# Shaping a minibinder against an N-acetyltransferase

The target is an N-acetyltransferase, or possibly one domain of it. Its binding site combines largely hydrophobic strands, one face of a helix and the neighbouring loops.

Target sequence: MINLERHMQRVMADTGNPNLLNEIQDACRKKQAFCFGAPDAQIVLKPMVKDGIPYVLVWLGICDGCDGVARYLPEVKKLTRMSGGRWAEFHTTRKGFIRLGKRLGFERMPDDEDGFMVFRIRV

Starting binder, 67 residues: MEADWQEYTDPEDDKELKELERQLREAKRNGEPYEEIEEKLKQVAIRQMAKIIEFMEREEEERRRNQ

Structure prediction before any mutation:
């Protein structure tokens, strides 16, 4: 938990949402989102529906020394497909994903309503 | 790097997902509100993901114990 809190504090500062950690913890407690990973990496998945189509939000992807989305992409795609989701997507302020997302097979979508970049991968 | 755990889904959840998707398509075609159907669909997807993750974690734990 201590390692997650350090990474979460960085993410909360970058996104301007100081309540994000509490939101994620509450959703996981209510079994509306799911956290998995390793001692040095955590990913949080949240099943969603948009316009009647199920998909999966990668709500958080953190990793010591690497990118959490890149590290867990095969699992994310498999979990998305098996749960009925048509795509997985994440929202980010990090411009490095413009190149990395394309390399990993993500399509860049229009920015979200908070102005974050949106990357989507069909499964 | 493909996940190597055996794929598992609860067949009743699969059936419910398909039925809700059918109901959603029908409601959209008829111009009827479908927010309640969307919420049910989301909850089935959530329930299914929970089961899949539990299965994945159990299989991973057994592999570590058998090494």
């Amino acid at each position: 938990m201590i390692n997650l809190e350090r990474h979460m504090q960085r993410v909360m500062a970058d996104t301007g949402n100081p309540n994000l950690l509490n939101e994620i913890q509450d959703a996981c407690r209510k079994k509306q989102a799911f956290c998995f990973g390793a001692p040095d990496a955590q990913i949080v998945l949240k099943p969603m529906v948009k316009d009647g189509i199920p998909y999966v939000l990668v709500w958080l992807g953190i990793c010591d020394g690497c990118d959490g989305v890149a590290r867990y992409l095969p699992e994310v795609k498999k979990l998305t497909r098996m749960s009925g989701g048509r795509w997985a997507e994440f929202h980010t302020t990090r411009k490095g994903f413009i190149r990395l997302g394309k390399r990993l097979g993500f399509e860049r979508m229009p920015d979200d309503e908070d102005g974050f970049m949106v990357f989507r991968i069909r499964v | 790097m493909e996940a190597d755990w055996q794929e598992y889904t609860d067949p009743e959840d699969d059936k419910e997902l398909k039925e809700l998707e059918r109901q959603l398509r029908e409601a959209k075609r008829n111009g009827e509100p479908y927010e309640e159907i969307e919420e049910k669909l989301k909850q089935v997807a959530i329930r299914q993901m929970a089961k899949i993750i539990e299965f994945m974690e159990r299989e991973e734990e057994e592999r570590r114990r058998n090494q």

The binder meets this site with an opening loop and two helices. All structures and binding changes here are computational predictions, not observations. Each design alters the running best, initially the starting binder, and its changes carry forward only where stated. Residues belong to the binder unless marked as the target's.

## Design 1

Q: My budget covers only improvements. Do K to Q at position 42 and Q to E at position 48 qualify? In helix 2, K42 touches target M48 and V49, and Q48 touches target S83.

A: They don't; predicted binding is flat. Those contacts persist, and Q42 adds a hydrogen bond to the target's P47 backbone. Both positions seem to accept other polar residues.

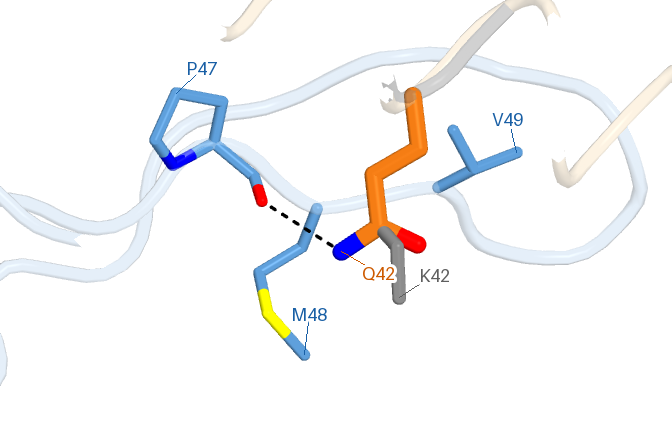
K (gray) to Q (orange) at position 42, with target P47, M48 and V49 in blue. Here and below, any dashes link polar atoms that lie close in one sampled model; the text follows the consensus of the predictions, so the two can differ.

## Design 2

Q: Are L to V at position 17 and A to D at position 45 a help, a hindrance or neither? L17, in helix 1, grazes target S83 and G84; A45, in helix 2, grazes target P47 and S83.

A: A large predicted hindrance. The binder repositions, setting D45 against target F34 and F36 and leaving V17 without steady contact. A charge probably suits this hydrophobic patch poorly.

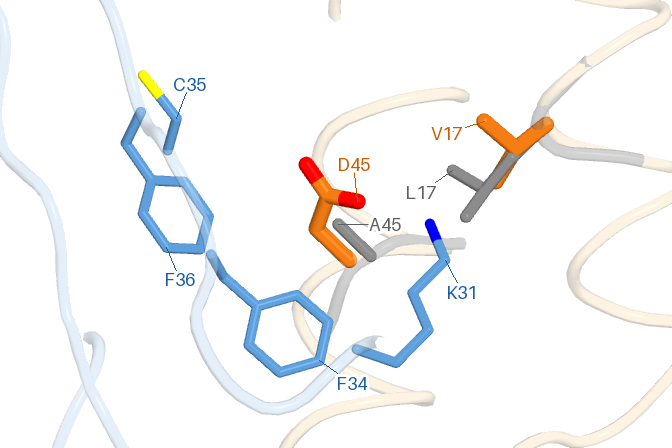
Changes at positions 17 and 45 near target F34 and F36, old binder overlaid on the new pose.

## Design 3

Q: Excuse the basic question, but what do Q to R at position 43 and A to L at position 50 do to affinity? In helix 2, Q43 hydrogen-bonds to target Q32, and A50 rests on target F34.

A: They sharply reduce predicted affinity. R43 loses the bond. L50 still meets target F34, but neighbouring M49 and I52 lose hydrophobic contacts, suggesting that leucine props the helix away.

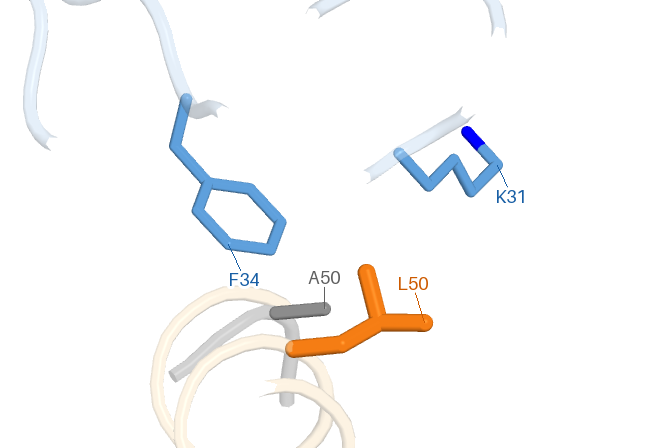
A to L at position 50, with target K31 and F34.

## Design 4

Q: What do M to I at position 1 and W to Q at position 5 do to affinity? In the opening loop, M1 has no lasting partner, while W5 lies against target K78 and M82.

A: Nothing meaningful; computed affinity holds steady. I1 stays free and Q5 only brushes target K78, so the tryptophan's packing appears dispensable.

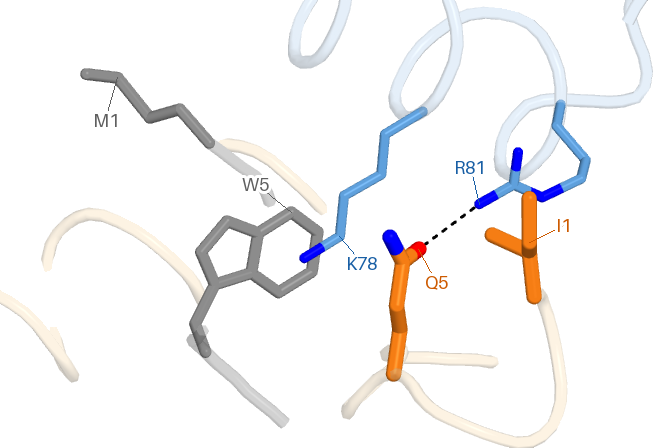
Changes at positions 1 and 5 with target K78 and R81, old binder overlaid on the new pose.

## Design 5

Q: Would skipping A to R at position 3, W to R at position 5 and I to L at position 46 mean missing a better binder? The A3 and W5 backbones hydrogen-bond to target K78; I46, in helix 2, touches target Q32, F34 and P47.

A: No; predicted binding declines. L46 keeps those partners, but both arginines disengage and Q43 loses its bond to target Q32. Repulsion from target K78 may contribute.

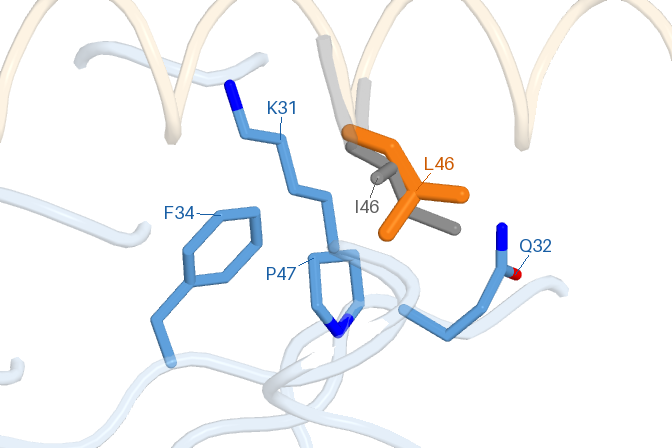
I to L at position 46, with target Q32, F34 and P47.

## Design 6

Q: Do A to K at position 50 and E to H at position 57 damage binding? A50 sits against target F34, while E57, further along helix 2, has no steady partner.

A: They do; modelled binding suffers badly. The binder cannot be placed reliably, so contacts offer no explanation. Lysine may be too long and polar for the space beside target F34.

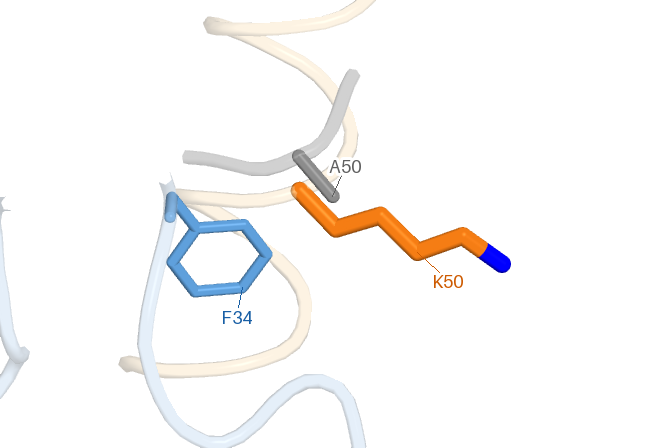
A to K at position 50, with target F34.

## Design 7

Q: Do W to Q at position 5, L to Q at position 24 and E to W at position 38 qualify as an improvement? W5 touches target K78 and M82. L24 (helix 1) and E38 (helix 2) meet target G52, with E38 hydrogen-bonding to its backbone.

A: They don't; predicted binding falls steeply. The binder shifts, bringing W38 onto target G37 and A38, with Q24 nearby. Losing the hold on the target's G52 loop is a likely cause, since Q5 is tolerated in design 4.

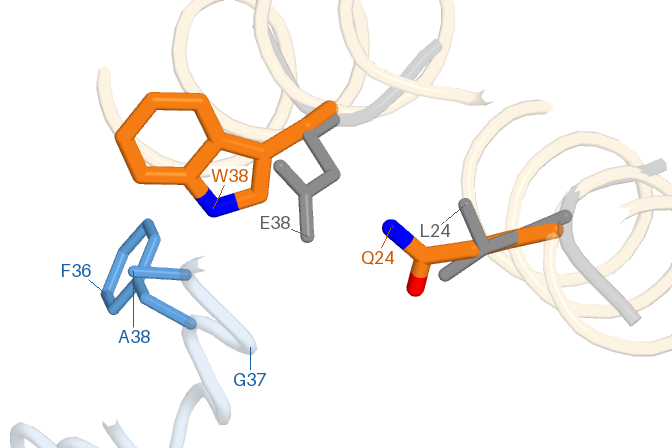
Changes at positions 24 and 38 near target G37 and A38, old binder overlaid on the new pose.

## Design 8

Q: What is your verdict on L to Q at position 17, E to F at position 21 and Q to R at position 48? L17 skims target S83 and G84, its helix 1 neighbour E21 skims target P54 and G84, and Q48 touches target S83.

A: A predicted help, making this the running best. Q17 hydrogen-bonds to the target's G84 backbone, F21 covers target P54, and R48 stays on target S83. An amide suits exposed backbone and an aromatic ring suits proline, though no single change can take the credit.

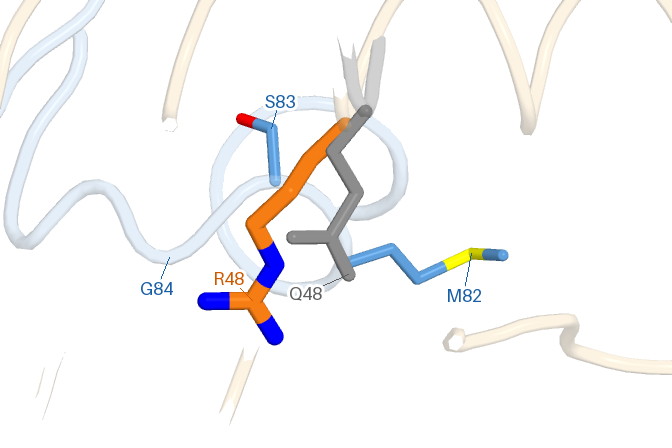
Q to R at position 48, with target M82, S83 and G84.

## Design 9

Q: May I ask what Q to K at position 17, L to Q at position 24 and R to V at position 48 do to affinity? The old residues meet target G84, G52 and S83, respectively.

A: They greatly reduce expected affinity. V48 keeps its contact and Q24 bonds to the target's G52 backbone, but K17 loses its hydrogen bond. Packing also thins at L41, I46 and M49, which may outweigh the new bond.

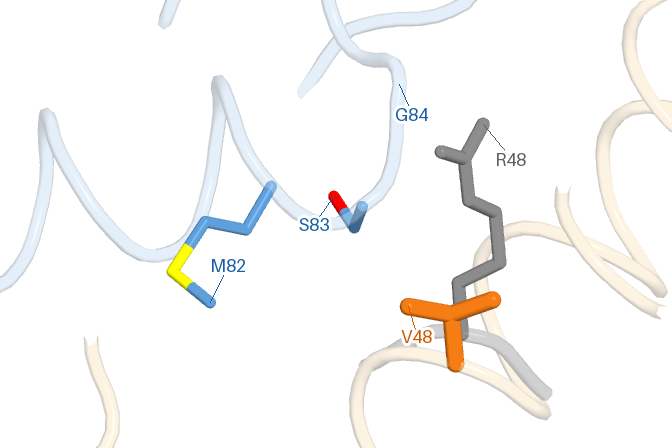
R to V at position 48, with target M82, S83 and G84.

## Design 10

Q: How do K to Y at position 28, L to V at position 41 and I to Y at position 46 affect affinity? K28 (helix 1) grazes target D51, L41 (helix 2) touches target G52, and I46 meets target Q32, F34 and P47.

A: They lower computed affinity markedly. Y28 bonds to the target's D51 backbone and V41 reaches target V49 and P54, but Y46 leaves target F34. Tyrosine may be too bulky here, as M49 and I52 also lose contacts.

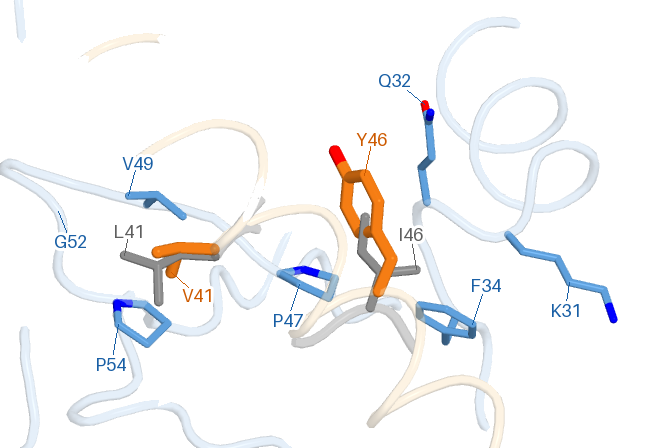
Changes at positions 41 and 46, with target Q32, F34, P47, V49 and P54.

## Design 11

Q: Would dropping I to L at position 46 and I to F at position 53 mean missing a better binder? In helix 2, I46 touches target Q32, F34 and P47, and I53 touches target F34 and F36.

A: Yes; this design is predicted to bind better and becomes the running best. L46 gives up target F34, while F53 keeps both aromatic partners and adds target L79. The ring plausibly bridges the target's strands and helix, although neither change is tested alone.

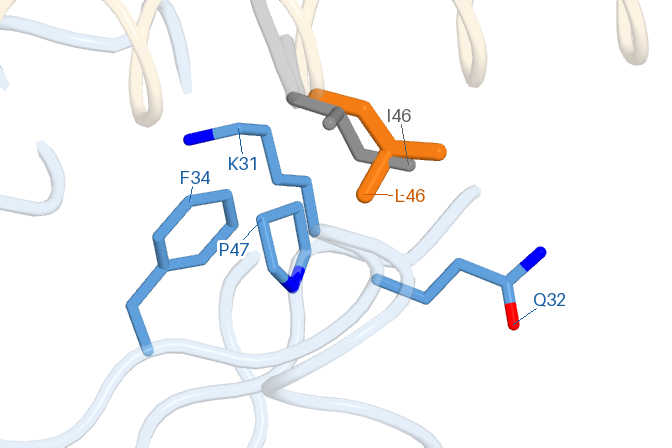
I to L at position 46, with target Q32, F34 and P47.

## Design 12

Q: Do E to F at position 2, D to G at position 4 and W to K at position 5 damage binding? E2 and D4 lack steady partners; W5 touches target L79, and its backbone bonds to target K78.

A: They don't; predicted binding is stable. F2 settles on target K78, L79 and M82, perhaps replacing the tryptophan, while G4 and K5 only skim target K78.

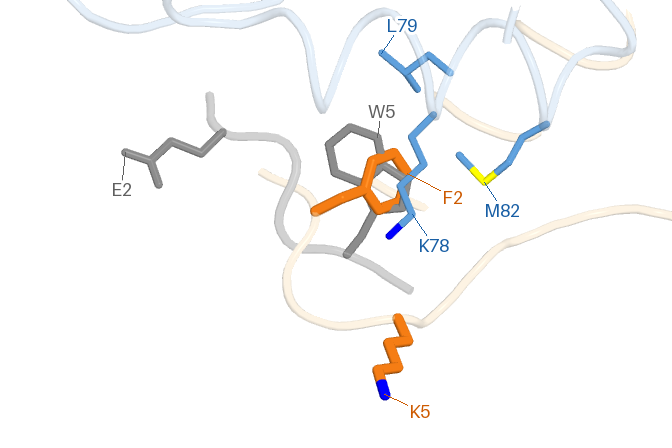
Changes at positions 2 and 5 with target K78, L79 and M82, old binder overlaid on the new pose.

## Design 13

Q: Do E to F at position 2 and D to G at position 4, by themselves, earn a place in my budget? Neither old loop residue engages the target steadily.

A: They don't; modelled binding is flat. F2 reaches target F36, E75 and L79, G4 stays free, and A3 leaves target E75. The loop seems merely to trade contacts.

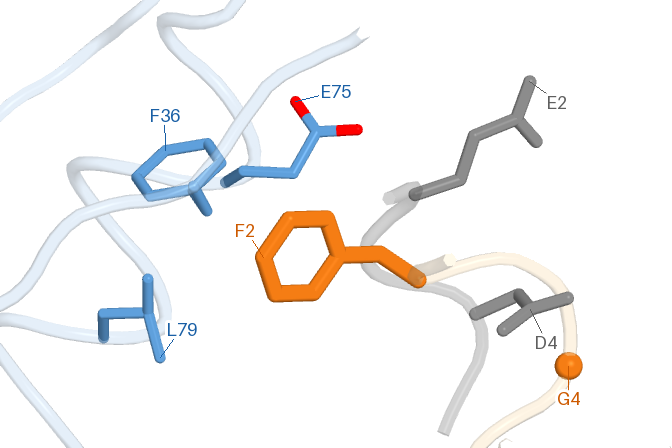
Changes at positions 2 and 4, with target F36, E75 and L79.

## Design 14

Q: Are M to Y at position 49 and A to V at position 50 a help, a hindrance or neither? Both old residues touch target F34, and M49 also reaches target P47, L79 and S83.

A: A severe predicted hindrance. No reliable placement emerges, so new contacts are unknown. Bulkier side chains may overcrowd the centre of the interface.

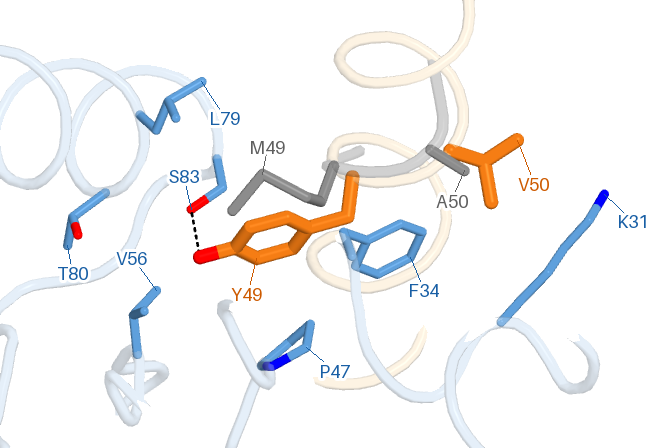
Changes at positions 49 and 50, with target F34, P47, L79 and S83.

## Design 15

Q: Forgive another basic question: what do A to Y at position 3, W to R at position 5 and R to F at position 48 do to affinity? A3 touches target E75, W5 target K78 and L79, and R48 target S83.

A: They strongly reduce predicted affinity. Y3 disengages, R5 keeps the backbone bond to target K78, and F48 stays on target S83. Q17 loses target G84, perhaps because the new ring at position 48 disturbs this polar edge.

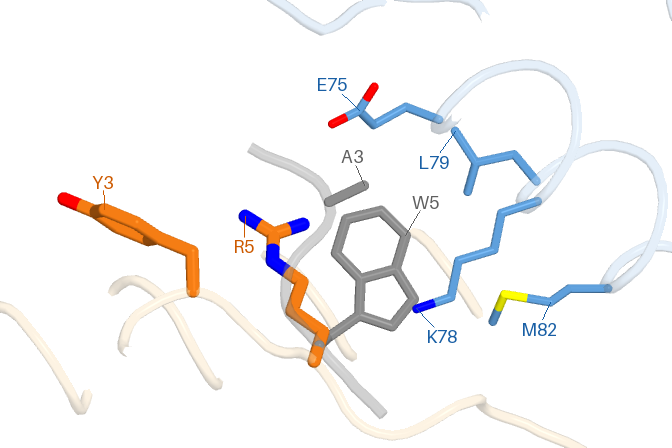
Changes at positions 3 and 5, with target E75, K78 and L79.

## Design 16

Q: What do E to K at position 7 and Y to W at position 8 do to affinity? In the opening loop, E7 rests on target M82, which Y8 only brushes.

A: Nothing meaningful is predicted. W8 takes over target M82 as K7 lets go, apparently an even exchange.

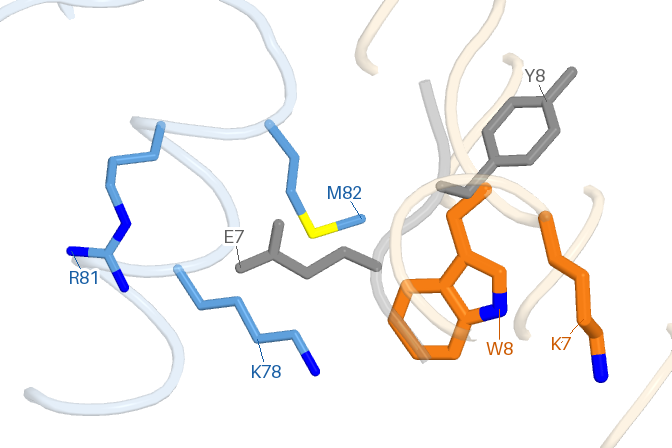
Changes at positions 7 and 8, with target K78, R81 and M82.

## Design 17

Q: Would I miss a better binder by omitting W to R at position 5, Q to E at position 17 and F to K at position 53? W5 meets target K78 and L79, Q17 target G84, and F53 target F34, F36 and L79.

A: No; expected binding is about the same. E17 loses the hydrogen bond, but R5 forms a salt bridge with target E75. K53 lies along target F34 and F36 and bonds to the target's C35 backbone, so its long carbon chain may partly replace the ring.

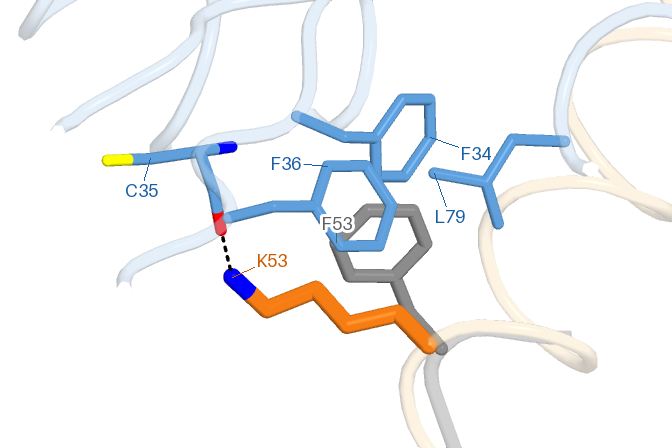
F to K at position 53, with target F34, C35, F36 and L79.

## Design 18

Q: Do A to R at position 3, Q to E at position 17 and F to N at position 55 damage binding? A3 touches target E75 and Q17 target G84; F55, in helix 2, has no lasting target contact.

A: They do; computed binding suffers heavily. The binder sits differently, with R3 on target V49 and E17 paired with target K31. These contacts don't explain the loss, though F55 might support the binder's own fold.

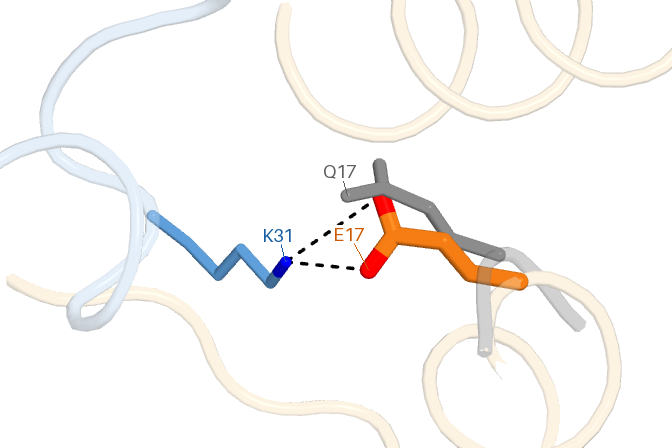
Q to E at position 17 with target K31, old binder overlaid on the new pose.

## What this target wants

The overall best is design 11, predicted to bind far better than the start. It carries Q17, F21 and R48 from design 8, plus L46 and F53.

Final sequence: MEADWQEYTDPEDDKEQKELFRQLREAKRNGEPYEEIEEKLKQVALRRMAKIFEFMEREEEERRRNQ

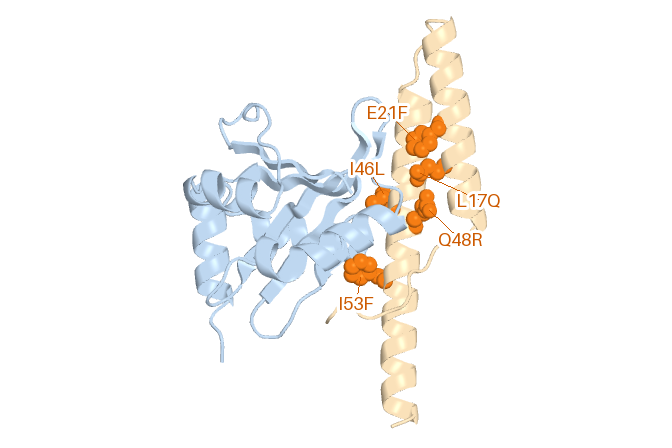
The final complex, with the target pale blue, the binder pale orange and changed side chains as orange spheres.

Because changes come in groups, lessons about single positions are inferences. The predictions favor a hydrophobic face on helix 2 against target F34, F36, P47 and L79: leucine or isoleucine at position 46, flexible M49, small A50, I52, and phenylalanine at position 53, where lysine can also be tolerated.

Around that core, they favor Q17 bonding to the target's G84 backbone, F21 over target P54, a polar residue at position 48, and L24, E38 and L41 holding the target's G52 loop. Reworking the opening loop brings no predicted gain. The predictions argue against a negative charge at position 45, tyrosine at position 46 or 49, hydrophobic residues at position 48, and larger side chains at position 50.